Mutating a nanobody against a DUF7344 domain-containing protein

The nanobody in this study covers a mostly helical surface of a DUF7344 domain-containing protein, where leucine, isoleucine and tyrosine side chains lie beside positively charged arginines. All structures and outcomes described here are computed predictions, and binding has not been measured.

Target sequence: MYEGIQGSQQDGHRIDELYEVLAHRRRRFVLYELYERDSHVSVSELVDALFAWEHRAGDEQTTRESIRASLVRSHLPRMERAGIVNYDAEANTVSLAPGESQTKQIRDLAISHARR

Starting nanobody: QVQLVETGGGLVQPGGSLRLSCAASGFDFREALFGWARQVPGKGLEWVSYILFFGYTVYQDSVKGRFTISRDNAKSTVYLQMNSLKPEDTAVYYCATLGGPYYDEDGNPSWGQGTQVTVSS

The predicted pose of the binder on its target:
Amino acid sequence: MYEGIQGSQQDGHRIDELYEVLAHRRRRFVLYELYERDSHVSVSELVDALFAWEHRAGDEQTTRESIRASLVRSHLPRMERAGIVNYDAEANTVSLAPGESQTKQIRDLAISHARR
Amino acid sequence: QVQLVETGGGLVQPGGSLRLSCAASGFDFREALFGWARQVPGKGLEWVSYILFFGYTVYQDSVKGRFTISRDNAKSTVYLQMNSLKPEDTAVYYCATLGGPYYDEDGNPSWGQGTQVTVSS
Repeated sequence: MYEGIQGSQQDGHRIDELYEVLAHRRRRFVLYELYERDSHVSVSELVDALFAWEHRAGDEQTTRESIRASLVRSHLPRMERAGIVNYDAEANTVSLAPGESQTKQIRDLAISHARR
Repeated sequence: QVQLVETGGGLVQPGGSLRLSCAASGFDFREALFGWARQVPGKGLEWVSYILFFGYTVYQDSVKGRFTISRDNAKSTVYLQMNSLKPEDTAVYYCATLGGPYYDEDGNPSWGQGTQVTVSS
């Protein structure tokens, strides 16, 4: 099994960037939460969900304050730069970014299937 | 216990098409993130495409418009449809997963054993 996969410096820059973004479990968790809610989600809602998840997993040293700091200063900006989310820092809300046309079609089907 | 098994490789002429399949087992397929990577002769591994659990897809620029990644949750299978193949697409293609969004592991995908694609005139 290969470790440390990297794309071509010229042809794979975006896909390598997305790989590194998706390698962090908090960022994967954020994607799942945004999909499940199918709407704009506040940063505070993401903090509460991450806190609950990490505490059920036994990470009792994690605080809401530290989670918020990591989301605002690191995770959400990285996910937005990679084009995966729309992060409105003024409103403190996050949503899944629309993809290319094919990705939009697939996203719309997944959202319709999940129905609230 | 994670298993990924690739099939569908082979020899094809330039301009031809192949469809790769990746059968997955040992985890909750519906929550997993999948990708295809390839080992091009004389180069390292490179990512080709990703598909997220909700269907969002990403492609390396060199394959955009020619390759399509898809998933079939009912069959626990990821596909890579490769059209307009070029000699530079010759590689061993690997299926990979990062697991689901709630998995505790960072960084390292689980890999299949690979399938050879050869594009030759």

Residues are numbered sequentially along each chain, without an antibody scheme. Each candidate mutates the best binder so far, called the incumbent, and is compared with it. CDR1, CDR2 and CDR3 are the binder's variable loops.

What does L33F do in CDR1? Predicted affinity increases. Binder Leu33 rests against target Arg28, whereas Phe33 also reaches Leu22 and Leu31, and binder Tyr56 gains contact with target Ile84. The larger ring probably fills hydrophobic space that leucine leaves open. This candidate becomes the incumbent.

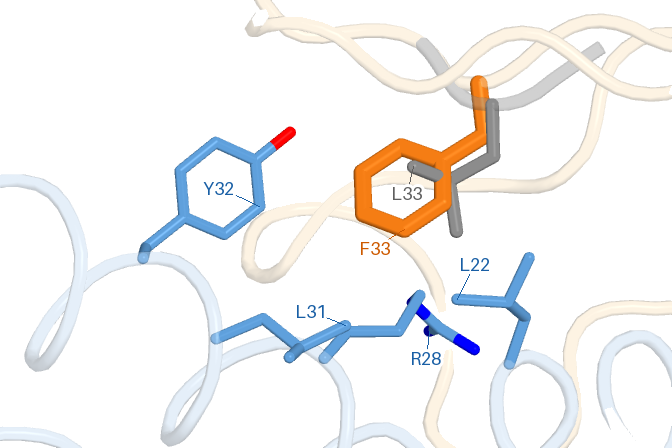
L33F is shown with the old side chain in gray, the new one in orange, and target Leu22, Arg28, Leu31 and Tyr32 in blue. Each close-up shows one of several predicted models, with close polar atoms joined by dashes; the text goes by what most predictions agree on, which may be fewer bonds.

How does Y50N/G100T/G107L, spanning CDR2 and CDR3, fare? The calculation disfavors it. In the incumbent, Tyr50 covers target Ile15, Leu18 and Tyr19, binder Gly100 grazes target Arg28, and binder Gly107 shares a backbone hydrogen bond with target Ala23. Small, polar asparagine seems a poor match for a hydrophobic patch, but the candidate cannot be placed reliably and no mutation can be singled out.

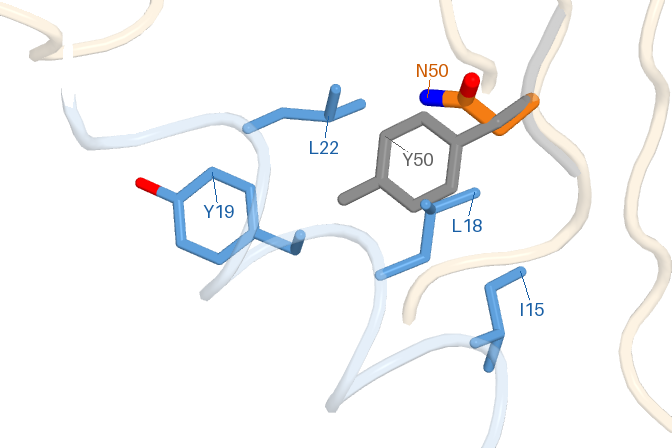
Y50N is overlaid on the earlier pose beside target Ile15, Leu18, Tyr19 and Leu22.

What follows from F53L/Y102F, in the same loops? Predicted affinity decreases sharply, and the binding geometry becomes uncertain. Binder Phe53 had lain against target Leu31, Tyr32 and Tyr35, while binder Tyr102 only brushed target Trp53. Losing the well-packed ring is the likelier cause, although this pair alone cannot show it.

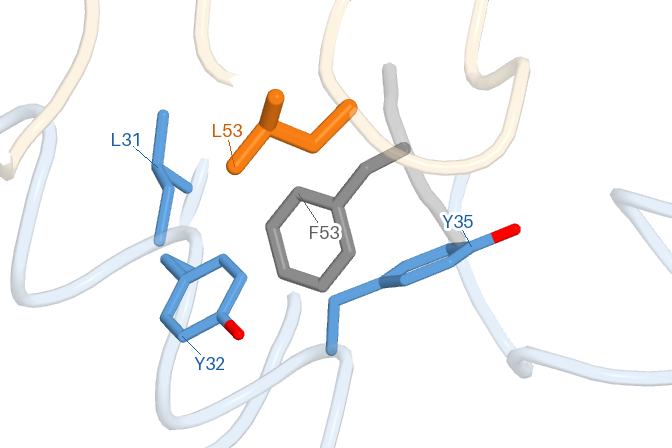
F53L appears with target Leu31, Tyr32 and Tyr35.

How does F54H/G100R compare? It is predicted to be very damaging, with no dependable placement. Histidine is more polar than binder Phe54, which contacts target Tyr35 and Leu96, and an arginine at binder position 100 could repel nearby target Arg28. Either mutation or both may be responsible.

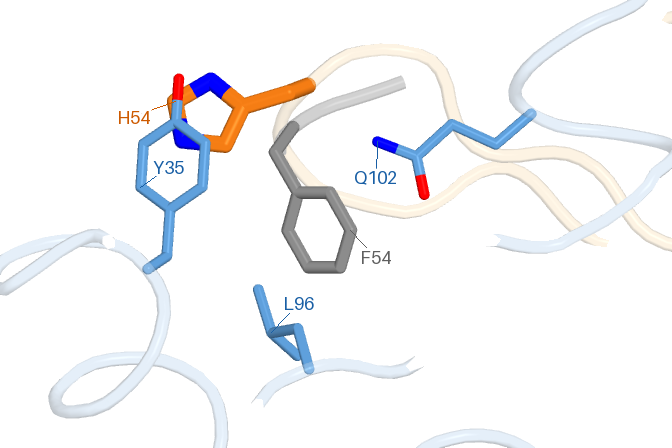
F54H is superimposed on the earlier pose near target Tyr35, Leu96 and Gln102.

What happens with G100Y alone in CDR3? The modelled interface deteriorates. The binder's glycine sits at the edge of target Arg28, and the tyrosine cannot be located with confidence. There may be little room for a side chain, or the loop may need glycine's flexibility. Both ideas fit the threonine and arginine candidates too.

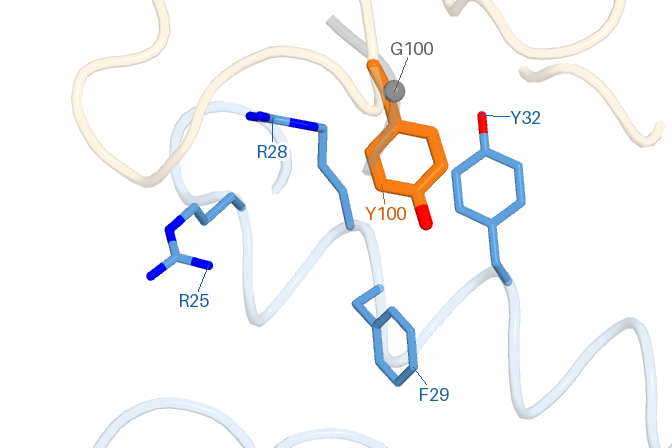
G100Y is laid over the earlier pose with target Arg25, Arg28, Phe29 and Tyr32.

And F53L by itself? This mutation is predicted to impair binding severely, so it suffices to explain the result of F53L/Y102F. No trustworthy arrangement emerges. Leucine is hydrophobic, but presumably cannot replace a broad, flat ring against target Leu31, Tyr32 and Tyr35.

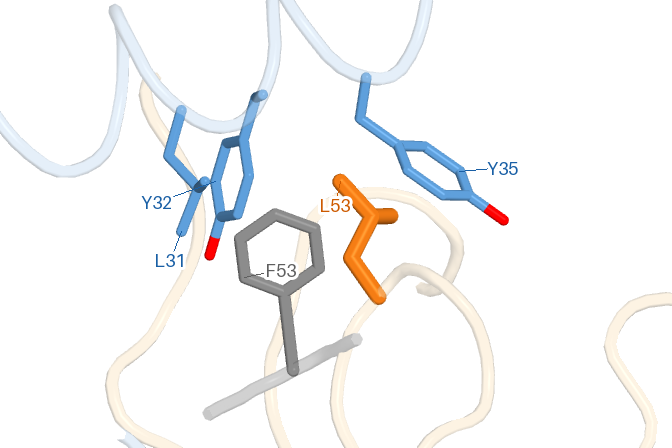
Target Leu31, Tyr32 and Tyr35 are drawn around F53L.

Does removing a CDR2 hydroxyl through Y56F matter? The mutation is predicted to be tolerated, with no clear gain, and the incumbent stays. Binder Phe56 keeps contact with target Ile84, exchanges Gln102 for Gly99 and loses the hydrogen bond to Arg14. Binder Leu52 also reaches target Ile84. The hydrogen bond appears either dispensable or offset by the new packing.

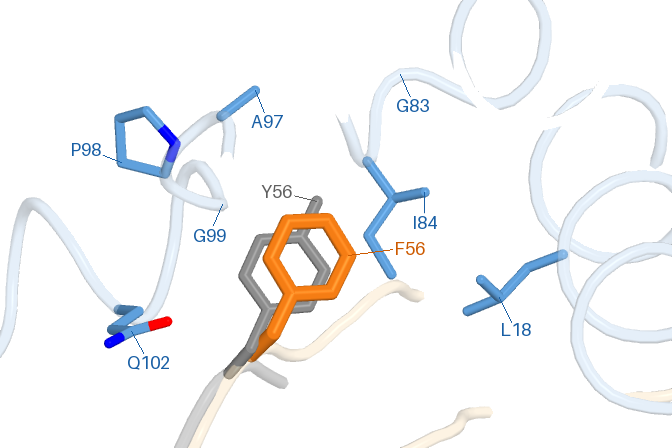
Y56F is shown near target Leu18, Ile84, Gly99 and Gln102.

What is the effect of F33L/L52Y/F53Q across CDR1 and CDR2? It is strongly disfavored by the calculation. The candidate gives up the rings at binder positions 33 and 53, both neighbors of target Leu31, and enlarges binder Leu52, which adjoins target Leu22. Lost packing and crowding are plausible, but the model is too uncertain to separate them.

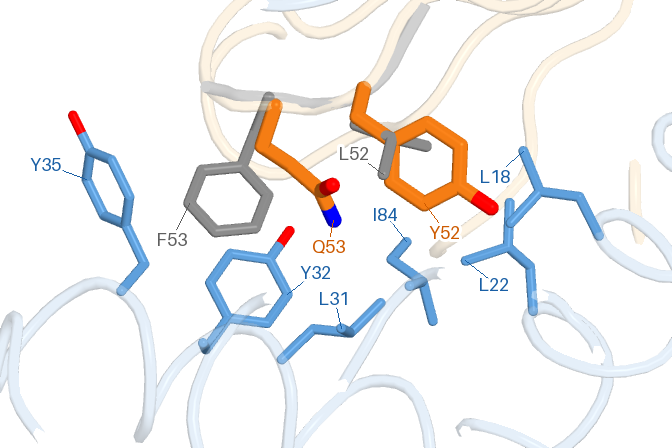
L52Y/F53Q is overlaid on the earlier pose with target Leu22, Leu31, Tyr32, Tyr35 and Ile84.

What comes of Y50F/L98Y, in CDR2 and CDR3? The modelled interface improves, and both mutations are carried forward. Binder Phe50 retains target Ile15, Leu18 and Tyr19 and adds Leu22. Binder Tyr98 retains target Tyr19 and Leu22 and adds Ala23 and Arg28, while binder Leu52 picks up target Ile84. Fuller coverage of the helical surface probably helps, though the credit belongs to the pair.

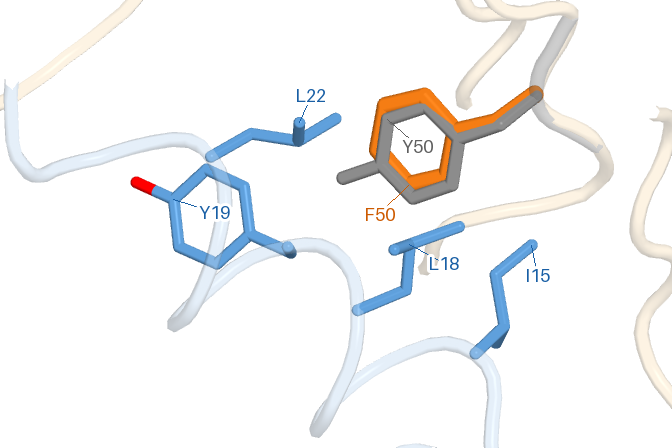
Y50F appears beside target Ile15, Leu18, Tyr19 and Leu22, with the old binder aligned to the new pose.

How does the incumbent respond to D28E/P101Y, in CDR1 and CDR3? Predicted affinity is essentially unchanged, so the pair is not kept. Neither acidic side chain at binder position 28 engages the target consistently. Binder Tyr101 meets target Phe29 and Tyr32 where proline had no lasting contact, yet this added packing brings no clear benefit.

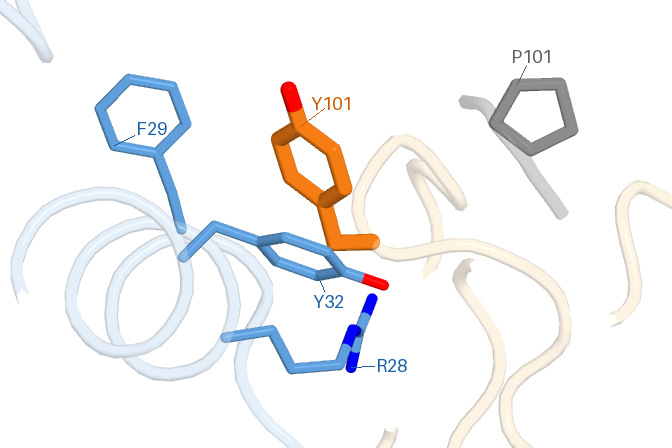
P101Y is shown in the new pose with target Arg28, Phe29 and Tyr32.

What about smaller CDR2 side chains, as in F54V/Y56T? A large decrease in predicted affinity follows, with no reliable placement. In the incumbent, Phe54 leans on target Tyr35 and Leu96, and binder Tyr56 on target Ile84 and Pro98. The short, branched replacements probably cannot span those distances, though their separate effects are unknown.

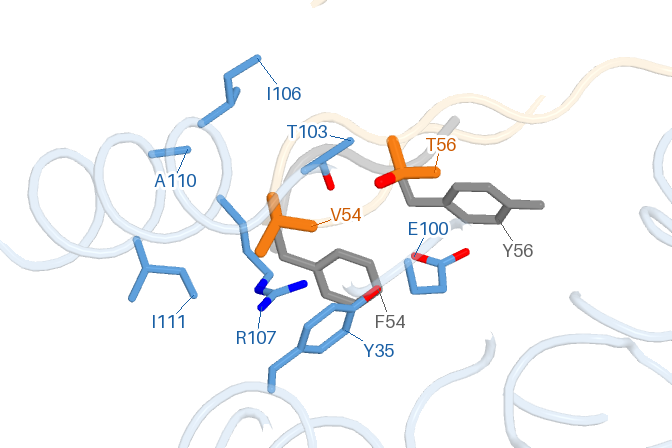
F54V/Y56T is drawn with target residues including Tyr35, Thr103, Ile106 and Ile111.

Where does L52I/F53K, also in CDR2, lead? The modelled interface deteriorates markedly, and the binder shifts. Its Leu52 had contacted target Leu22 and Ile84, but the isoleucine merely skims target Leu31. Binder Lys53 keeps target Tyr32 while losing Leu31 and Tyr35. Binder Phe54 gains a backbone hydrogen bond to target Tyr35 but leaves Leu96. The new bond apparently cannot repay the lost hydrophobic packing.

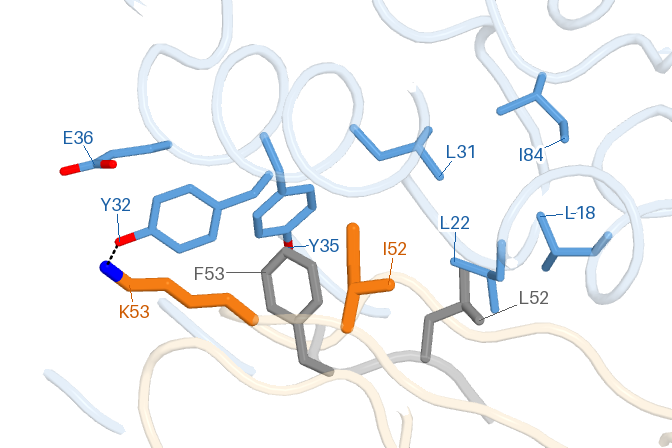
L52I/F53K appears with target Leu22, Leu31, Tyr32, Tyr35 and Ile84.

What does the combination D28E/P101Y/D106N yield? The calculation rates it about level with the incumbent, which remains. Binder Glu28 again has no stable partner, and binder Tyr101 again meets target Phe29 and Tyr32. Whereas binder Asp106 just grazed target Ala23, the asparagine contacts target His24 and hydrogen bonds to the Arg25 backbone, without evident advantage.

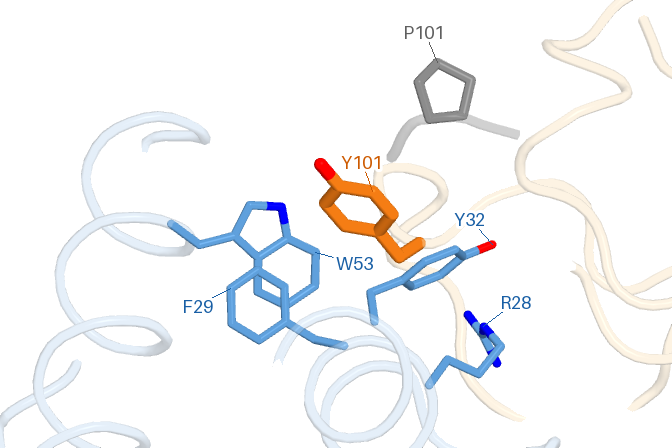
P101Y is shown in the new pose beside target Arg28, Phe29, Tyr32 and Trp53.

How is F54S/D104N/G107Y, in CDR2 and CDR3, judged? It is predicted to impair binding. The binder moves, its Ser54 keeps target Tyr35 but loses Leu96, and its Leu52 leaves target Ile84. Binder Asn104 lacks the backbone hydrogen bond that aspartate made to target Arg28. Binder Tyr107 preserves the bond with target Ala23 and adds one to Arg27, but this and other new contacts seem insufficient to offset the losses.

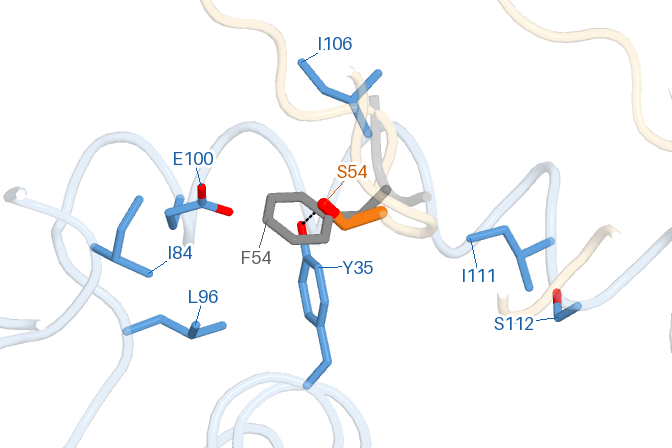
F54S is drawn near target Tyr35, Ile84, Leu96 and Ile106.

What results from F50S/F53V/G107Y in those loops? Predicted affinity decreases steeply, leaving the geometry unresolved. The binder loses one ring facing target Ile15, Leu18, Tyr19 and Leu22, and another facing target Leu31, Tyr32 and Tyr35. This agrees with the other replacements of binder Phe53, although any of the three mutations may contribute.

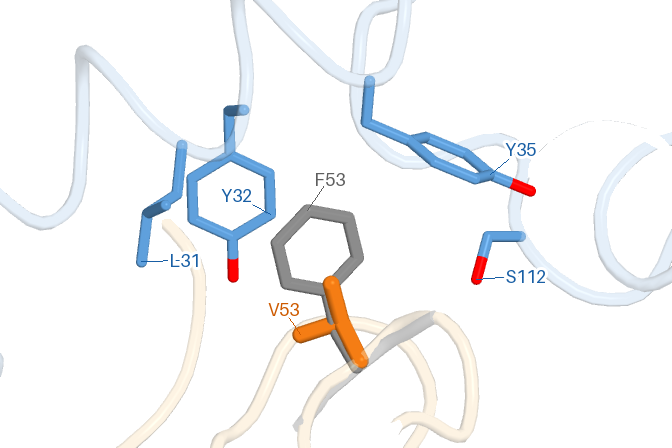
F53V is superimposed on the earlier pose with target Leu31, Tyr32, Tyr35 and Ser112.

How does D28E/A32G/P101Y, in CDR1 and CDR3, turn out? It is predicted to be advantageous and becomes the incumbent. Binder Ala32 had lightly touched target Tyr32, and neither Gly32 nor Glu28 of the binder makes a lasting contact. However, binder Tyr101 now reaches target Trp53 and Arg115 as well as Phe29 and Tyr32, and the backbone of binder Glu105 hydrogen bonds to target Arg28. Since D28E/P101Y was neutral, A32G makes the difference in this background, perhaps by letting the loops settle closer.

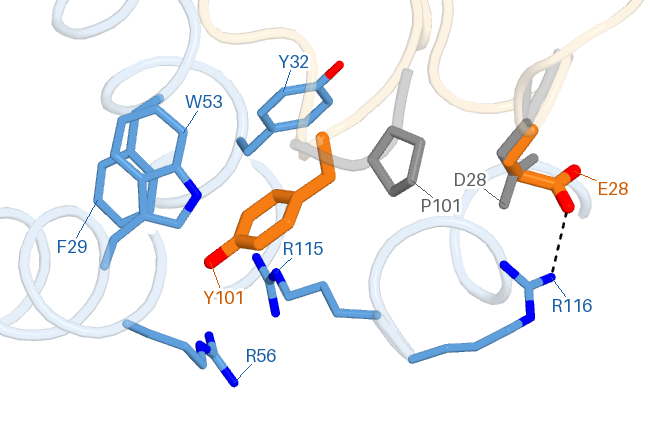
D28E/P101Y appears in the new pose with target Phe29, Tyr32, Trp53 and Arg115.

What does T57I change in CDR2? Predicted affinity holds about steady, and the mutation is not retained. Neither side chain engages the target persistently, which may explain the tolerance. Contacts gained between binder Leu52 and target Leu22, and between binder Phe54 and target Ile84, make no clear difference.

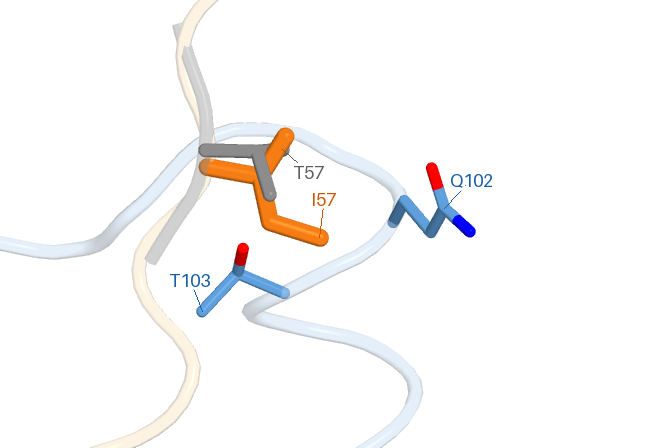
T57I is shown with target Gln102 and Thr103.

The best design overall carries D28E/A32G/L33F/Y50F/L98Y/P101Y. The calculation favors it strongly over the starting nanobody and models its interface with confidence.

Final sequence: QVQLVETGGGLVQPGGSLRLSCAASGFEFREGFFGWARQVPGKGLEWVSFILFFGYTVYQDSVKGRFTISRDNAKSTVYLQMNSLKPEDTAVYYCATYGGYYYDEDGNPSWGQGTQVTVSS

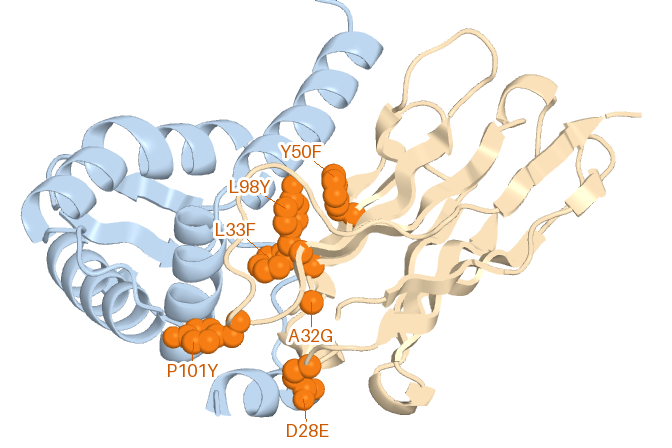
The whole final complex shows the target in pale blue, the binder in pale orange and the mutated side chains as orange spheres.

For this target, the predictions favor broad aromatic coverage. Binder Phe33 suits target Leu22, Arg28, Leu31 and Tyr32, while binder Phe50 and Tyr98 together cover the surface from target Ile15 to Arg28, alongside binder Trp47 and Val58. Binder Phe53 against target Leu31, Tyr32 and Tyr35 is the clearest ring to preserve. Binder Phe54 also appears valuable, though it was only mutated in combinations, and position 56 accepts tyrosine or phenylalanine.

In the binder's CDR3, the calculation favors Tyr101 when accompanied by Gly32 and Glu28 in CDR1, and the loop makes backbone hydrogen bonds to target Ala23 and Arg28. Binder Asp106 forms a salt bridge with target Arg25 in the final model, although asparagine is tolerated in a closely related candidate. The predictions argue against shrinking the CDR2 rings or replacing them with polar or charged groups, and against adding a side chain at binder Gly100 or, less certainly, Gly107.